The starting design was a 77-residue minibinder that laid its second helix across a bacterial KANL3/Tex30 alpha/beta hydrolase-like domain-containing protein and paired a short strand with one of the target's. All structures and binding effects described here were predicted, and none was measured.

The target sequence was: MTSLAAAAEPLPRVRGIVFFGFPLHRPGTPGTDRAEHLSDVTIPMLFLQGTRDKLADLNLLQPICSKLKATLHIIDGGDHSFNVRKSADKTMDDAYDEMAEVVARWAKG

The starting binder was: NEEKISKKDFKKQVKEKIKELEEEEKKNKGKDPMISMMIRVLKRLLKLLSSKKFVLPEGGPGGKSKSYEIVIKIANQ

Modelled complex:
Amino acid sequence: MTSLAAAAEPLPRVRGIVFFGFPLHRPGTPGTDRAEHLSDVTIPMLFLQGTRDKLADLNLLQPICSKLKATLHIIDGGDHSFNVRKSADKTMDDAYDEMAEVVARWAKG
Amino acid sequence: NEEKISKKDFKKQVKEKIKELEEEEKKNKGKDPMISMMIRVLKRLLKLLSSKKFVLPEGGPGGKSKSYEIVIKIANQ
Repeated sequence: MTSLAAAAEPLPRVRGIVFFGFPLHRPGTPGTDRAEHLSDVTIPMLFLQGTRDKLADLNLLQPICSKLKATLHIIDGGDHSFNVRKSADKTMDDAYDEMAEVVARWAKG
Repeated sequence: NEEKISKKDFKKQVKEKIKELEEEEKKNKGKDPMISMMIRVLKRLLKLLSSKKFVLPEGGPGGKSKSYEIVIKIANQ
């Protein structure tokens, strides 16, 4: 069996924050004020954001994440609650699997 | 000298977050789809963390023991 060191070894290399649909702004009212204080966060950040999320214009969010050196993962077709339209190439279960995989990989380092 | 969170401790935090979200779901009678989505995603994460493919990270520096939590934040505001 795995040694006692495995029980003590960190799986995530860092403490971090995961945002499920960061509410950057209200629908129809683009702005970045809600993200201003994120520069004070000293631990890693992961943003999971849908392309149809009306509370976060990705054209505004992407540069913010880049400046913060935060990880941004975009869920194609997802709205604010990560509902995706049924299609030949994606289901809700596919979206949930994708998000879980991303969080696991990000937490591992 | 700080120690990183262990896989066992991370799984425990994920389980505790799931329980917290399940209680919140009961309080608002399933009316918030963000809570239901997070529960489903976190349960899948827990399954992945239980996989033997999930390789052990490097050990932290020896000495003083300290843990940092990963905060899973629901950004629904």

On that helix, the binder's Met37, Met38, Val41 and Leu45 covered a hydrophobic surface that included the target's Phe20, Tyr96, Met99 and Val103. Binder Arg44 formed salt bridges with target Asp93 and Asp97. Mutations were made on the best design so far, which I'll call the template.

The first trial, Arg44Pro/Val55Ile/Lys73Arg, was strongly disfavored by the calculation. The binder could no longer be placed reliably, so there were no new contacts to inspect. Proline at 44 removed the charge needed for the salt bridges and probably disrupted the helix. That made it a likelier culprit than the conservative changes at loop position 55 and strand position 73, though it was not tested alone.

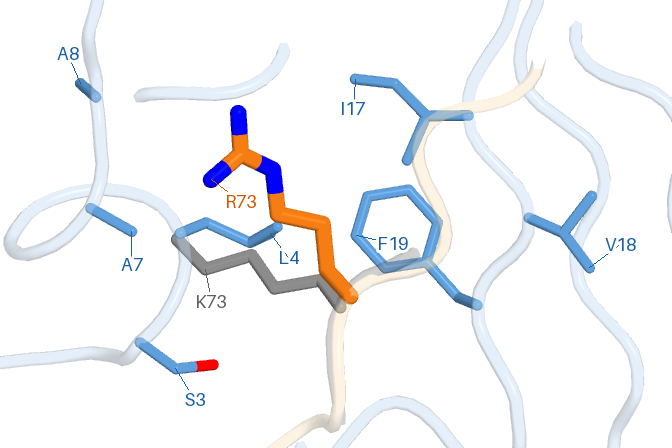
Lys73Arg is shown near target Ile17, Val18 and Phe19, with the old side chain gray, the new one orange and target residues blue. Only one of the repeated predictions is pictured each time, with dashes for its possible hydrogen bonds; the text counts only contacts that most of the models share.

Pro33Ala/Met34Ala/Gln77Asn, in trial 2, was expected to reduce affinity. In the binder's second helix, Pro33 had rested on target Ser81 and Met34 on target His80. In a shifted pose, both alanines only grazed Ser81, while binder residue 77 traded a faint contact with target Pro23 for one with His80. Lost packing was a plausible cause, although the mutations were not separated.

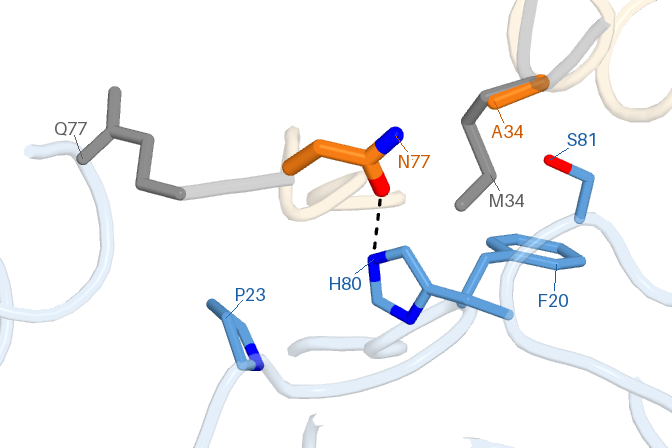
Gln77Asn and Met34Ala are shown with target Phe20, Pro23, His80 and Ser81.

In trial 3, Lys73Leu was predicted to be harmless, but brought no gain. The pose shifted, yet this strand position kept its backbone hydrogen bond to target Val18 and its packing on Ile17, and added Ala7. A backbone bond does not require a particular side chain, which may explain the tolerance.

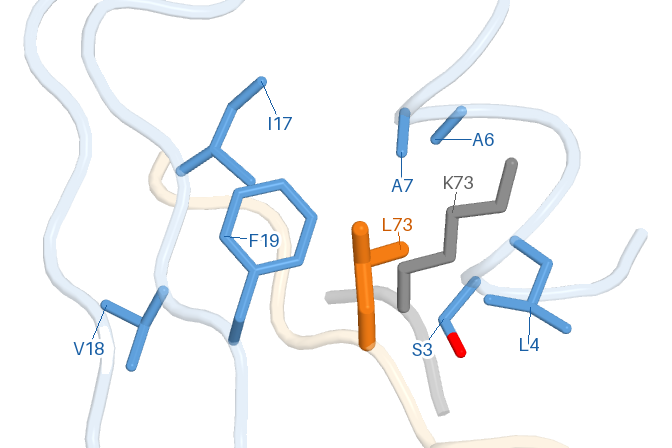
Lys73Leu is shown beside target Ala7, Ile17 and Val18.

Leu45Val/Leu56Lys ranked about level with the template in trial 4. On the binder helix, Leu45 had covered target Val103 and Ala104; after a shift in pose, valine covered Ala100 and Val103. The new loop lysine merely brushed target Arg105 and Lys108. A smaller aliphatic residue apparently sufficed at 45.

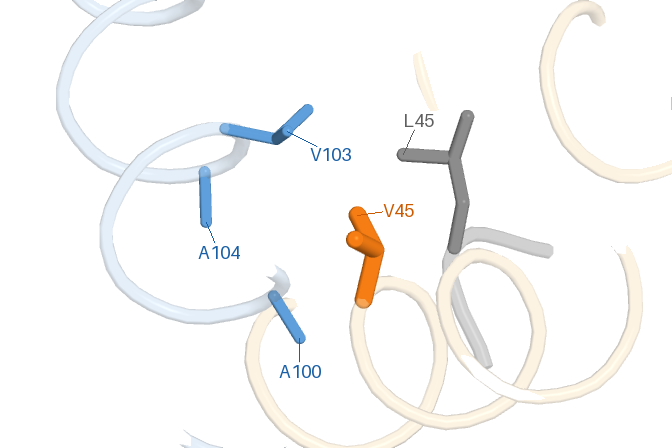
Leu45Val is shown with target Ala100, Val103 and Ala104.

Trial 5, Met37Ser/Leu45Pro/Lys73Val, was predicted to diminish binding sharply, and gave no dependable pose. Binder Met37 had reached target Phe20, Phe82, Tyr96 and Met99, a surface that small, polar serine could hardly cover. Proline at 45 also threatened the helix. Either could have been responsible, and the valine in the strand could not be judged separately.

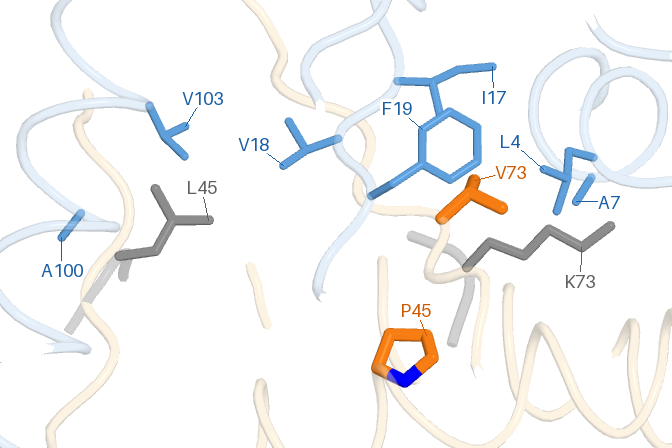
Lys73Val and Leu45Pro are shown with target Ile17, Val18, Ala100 and Val103.

With Ile5Leu/Arg40Leu, in trial 6, predicted binding stayed about the same, though the pose moved. Binder loop position 5 had no lasting target contact either way. On the helix, leucine lay against target Tyr96 as Arg40 had, suggesting that this contact relied on the arginine's hydrocarbon stem more than its charge.

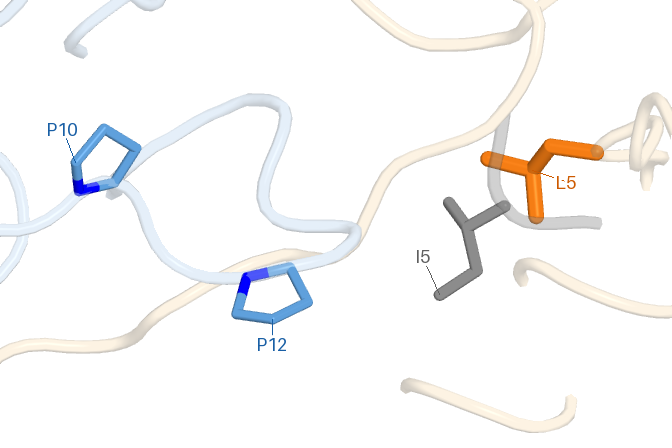
Ile5Leu is shown with target Pro10 and Pro12.

Lys4Pro, in trial 7, was neither favored nor disfavored. Neither residue engaged the target steadily from the binder's N-terminal loop. The pose shifted and binder Glu69 met target Arg13, with no net benefit, so the starting design remained the template.

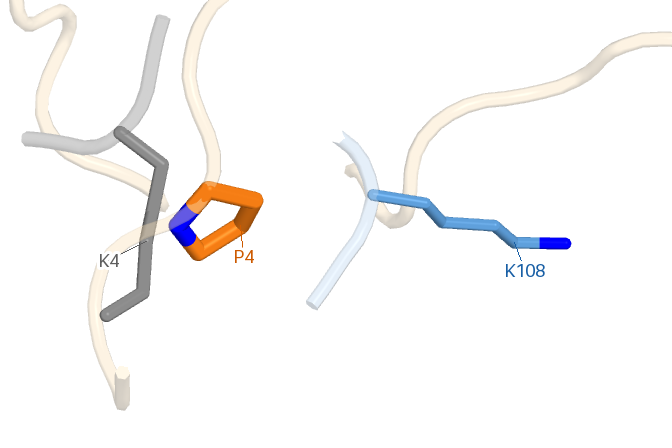
Lys4Pro is shown with target Lys108, the old binder overlaid on the new pose.

Trial 8, Glu3Leu/Tyr68Ile, was expected to enhance affinity. Binder Glu3 had made no persistent contact, whereas leucine settled against target Pro44, Trp106 and Ala107. As the pose shifted, binder loop residue 68 moved from target Arg15 to Trp106. Covering this nonpolar patch plausibly outweighed a new approach of like charges between binder Lys66 and target Arg15. The pair went forward together in the new template.

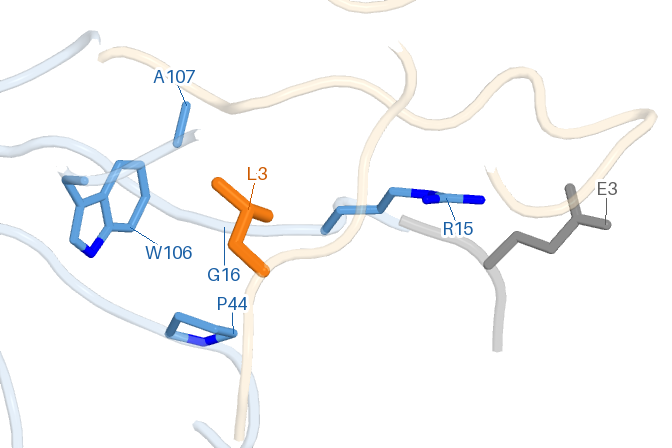
Glu3Leu is shown with target Pro44, Trp106 and Ala107, the old binder overlaid on the new pose.

Arg40Asn/Val41Pro ranked far worse in trial 9, with no trustworthy placement of the binder. Val41 had sat centrally on the binder helix, against target Phe20, Tyr96, Met99 and Ala100. Proline lacks the backbone NH that a helix needs, and asparagine offered target Tyr96 less hydrocarbon than arginine or leucine. Both may have contributed.

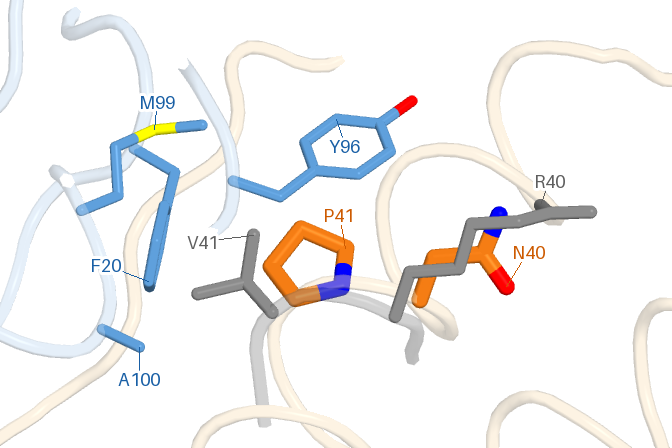
Val41Pro and Arg40Asn are shown with target Phe20, Tyr96, Met99 and Ala100, the variant overlaid on the earlier pose.

In trial 10, Val71Lys left the expected affinity essentially unchanged. In this template, binder loop residue Val71 had a backbone hydrogen bond to target Val18 and packed on Phe19. Lysine kept that bond, added one to Gly16 and leaned on Val14 instead. Again, a position held through its backbone seemed to accept a very different side chain.

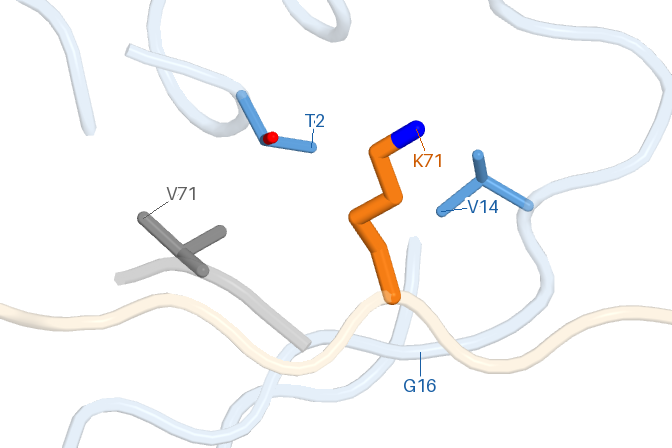
Val71Lys is shown with target Val14 and Gly16, the old binder overlaid on the new pose.

The calculation favored Glu2Pro in trial 11. Near the binder's N-terminus, Glu2 had only skimmed target Pro44, while proline packed on Gly109. Binder Ala75 also reached target Pro23, and binder Lys66 no longer sat close to target Arg15. Better packing and less charge repulsion may both have helped, and Pro2 joined the template.

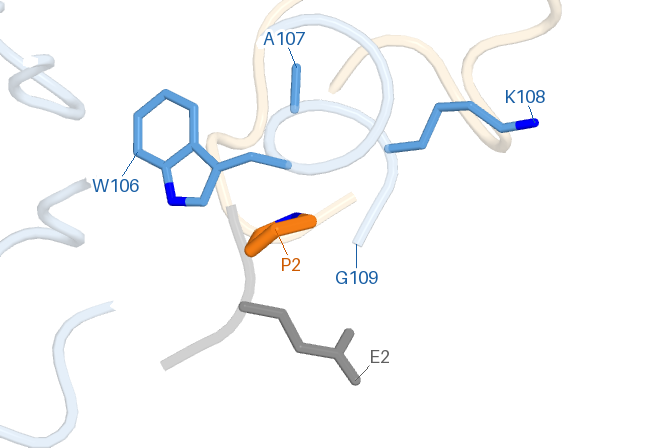
Glu2Pro is shown beside target Trp106, Ala107, Lys108 and Gly109.

Glu69Pro, in trial 12, was predicted to be neutral. This binder loop residue had formed backbone hydrogen bonds with target Arg13 and Arg15 and packed on Val14, but proline made only glancing contact with them. The contacts did not explain why that loss cost so little.

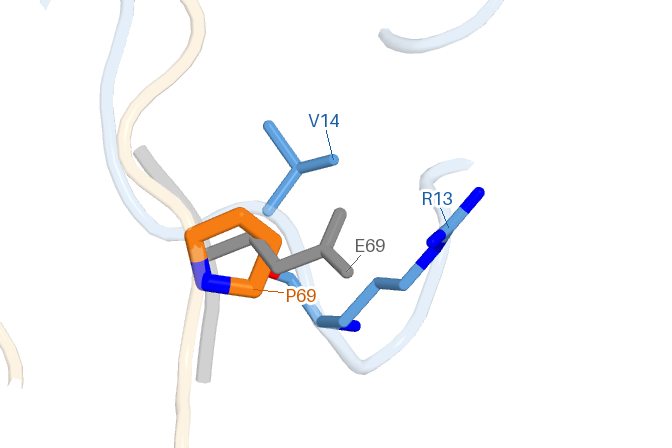
Glu69Pro is shown with target Arg13 and Val14.

Leu3Lys was predicted to be harmful in trial 13. The pose shifted, and the binder's packing on target Pro44, Trp106 and Ala107 gave way to light touches on Arg15, Trp106, Ala107 and Gly109. Neither glutamate nor lysine had settled into this patch, so position 3 appeared to need a nonpolar side chain. That also supported a role for leucine in the gain of trial 8.

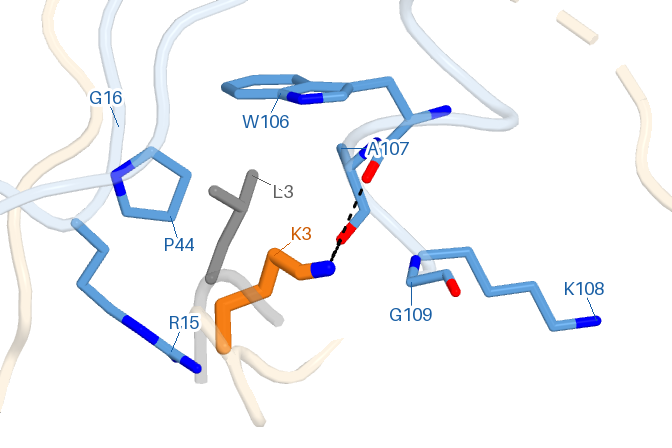
Leu3Lys is shown with target Arg15, Pro44, Trp106 and Ala107.

In trial 14, Met37Phe/Leu45Asn was expected to reduce affinity greatly, and no credible pose emerged. On the binder helix, a rigid ring may have fitted poorly where flexible methionine had nestled among the target's aromatics. Asparagine put a polar amide where leucine had covered target Val103 and Ala104. The two effects could not be separated.

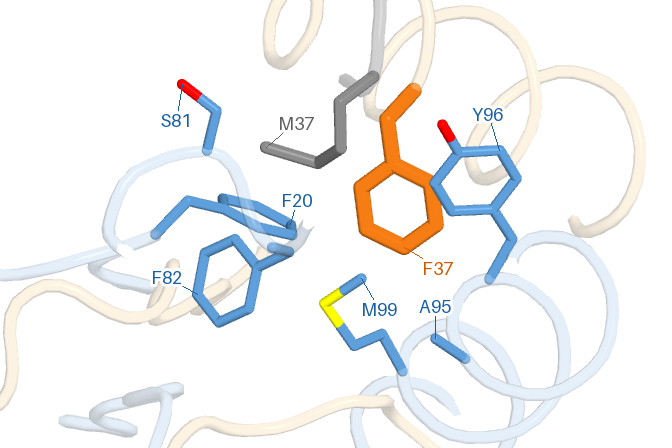
Met37Phe is shown among target Phe20, Phe82, Tyr96 and Met99, the variant overlaid on the earlier pose.

Phe54Tyr, in trial 15, ranked about the same as the template and was not kept. The ring in this binder loop still lay on target Ala104 and Lys108, and its new hydroxyl hydrogen-bonded to the Ala104 backbone. Elsewhere, contacts around target Arg13 and Arg15 were both gained and lost. The added bond may only have repaid the cost of taking a hydroxyl out of water.

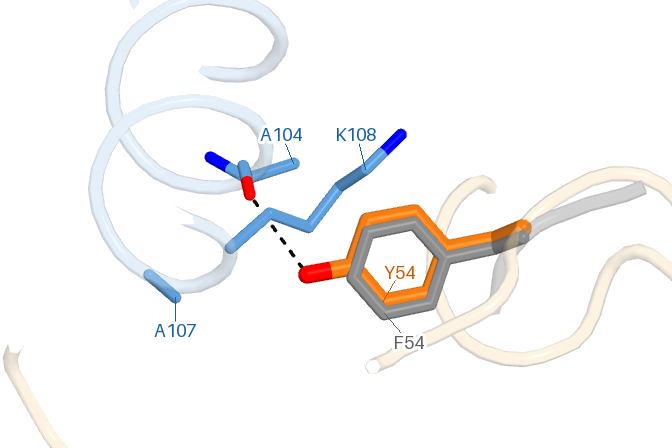
Phe54Tyr is shown with target Ala104, Ala107 and Lys108.

Trial 16, Arg40Leu/Arg44Glu/Leu45Phe, was heavily disfavored by the calculation and left the binder's position uncertain. Leucine at 40 had been tolerated earlier, which pointed to the other helix mutations. Glutamate at 44 replaced the partner of target Asp93 and Asp97 with a like charge, and phenylalanine at 45 may have crowded target Val103 and Ala104.

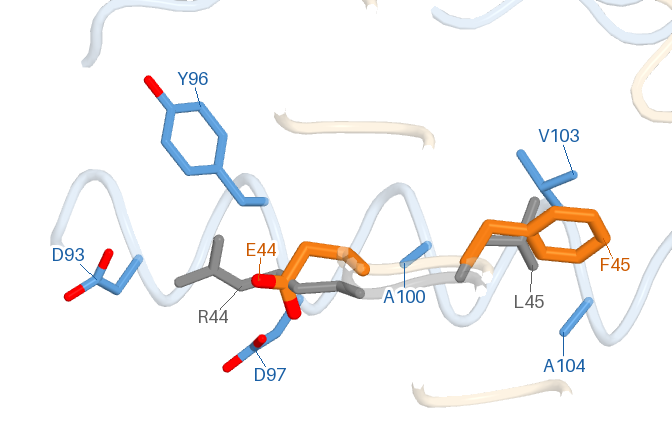
Arg44Glu and Leu45Phe are shown with target Asp93, Asp97, Val103 and Ala104, the variant overlaid on the earlier pose.

Pro2Tyr/Met34Tyr made little predicted difference in trial 17. Binder Tyr2 kept the contact with target Gly109, added Pro44 and Trp106, and formed a backbone hydrogen bond with Ala107. On the helix, binder Tyr34 left target His80 for Phe20 and Ser81, hydrogen-bonding to the Phe20 backbone. Why these richer contacts brought no advantage was unclear.

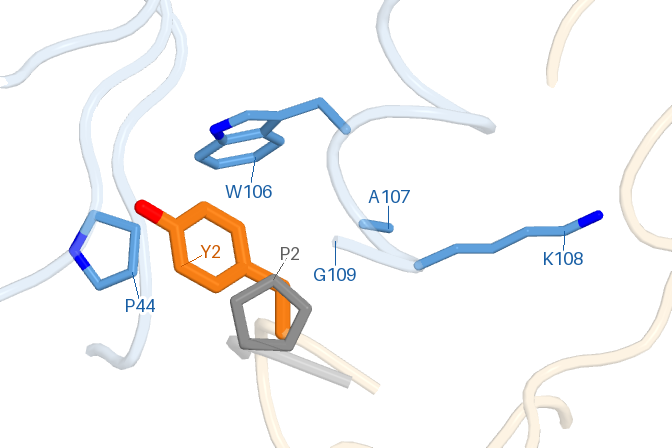
Pro2Tyr is shown with target Pro44, Trp106, Ala107 and Gly109.

In trial 18, Lys4Pro/Phe54Tyr/Ile70Pro was predicted to boost binding. Where binder Lys4 had hardly reached target Arg15, proline packed on it and accepted a backbone hydrogen bond. Binder Pro70 also packed on Arg15, replacing isoleucine's faint contact with target Gly16, and binder Tyr54 again bonded to the backbone of target Ala104. Binder Leu3 gained a backbone bond to target Ala107, while binder Glu69 and Val71 lost theirs to target Arg13 and Val18, respectively.

The prolines may have steadied the loops around target Arg15. However, Lys4Pro and Phe54Tyr had each been neutral alone, the former on an earlier template, and Ile70Pro was never isolated, so the credit belonged to the combination. All three were kept.

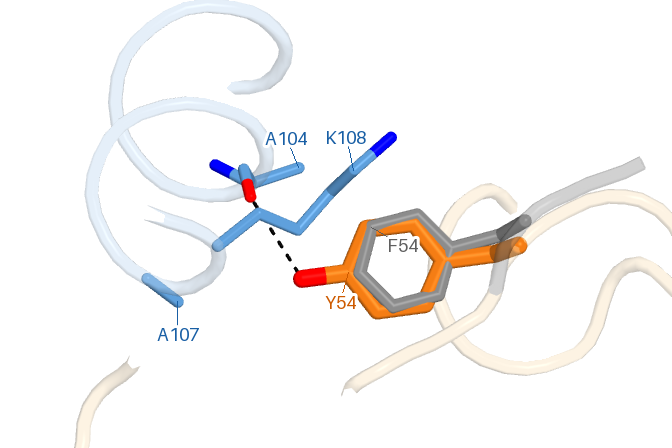
Phe54Tyr is shown against target Ala104, Ala107 and Lys108.

That design, carrying Glu2Pro/Glu3Leu/Lys4Pro/Phe54Tyr/Tyr68Ile/Ile70Pro, was the best overall. It ranked far better than the start, and its interface was predicted with confidence.

Its sequence was: NPLPISKKDFKKQVKEKIKELEEEEKKNKGKDPMISMMIRVLKRLLKLLSSKKYVLPEGGPGGKSKSIEPVIKIANQ

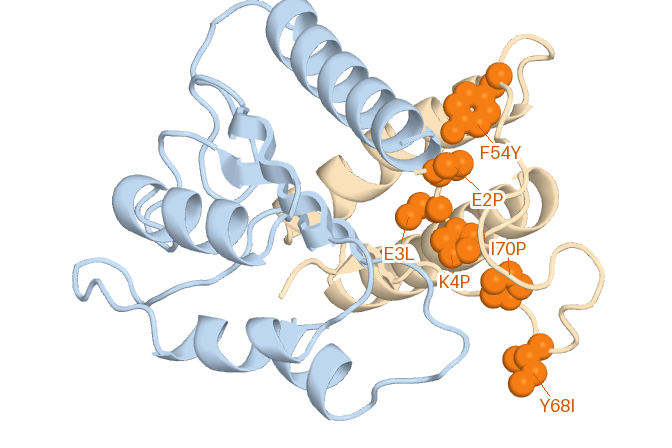
The final complex is shown with the target pale blue, the binder pale orange and the side chains that differ from the start as orange spheres.

So what did this target want from a binder? The predictions favored an unbroken helix with methionine at 37, valine at 41 and leucine or valine at 45 over the target's hydrophobic face, and arginine at 44 opposite target Asp93 and Asp97. Binder position 40 accepted arginine or leucine, and the strand, paired through its backbone, accepted lysine or leucine at 73.

The predicted gains all came from the binder's loops. They favored leucine at 3 against target Pro44, Trp106 and Ala107, and proline over glutamate at 2. Prolines at 4 and 70 beside target Arg15 were favored together with tyrosine at 54, and isoleucine at 68 came in alongside the leucine.

The predictions argued against a charge at binder position 3. They also disfavored combinations that trimmed 33 and 34 to alanine, put proline at 41, 44 or 45, reversed the charge at 44, or placed polar or aromatic side chains at 37 and 45.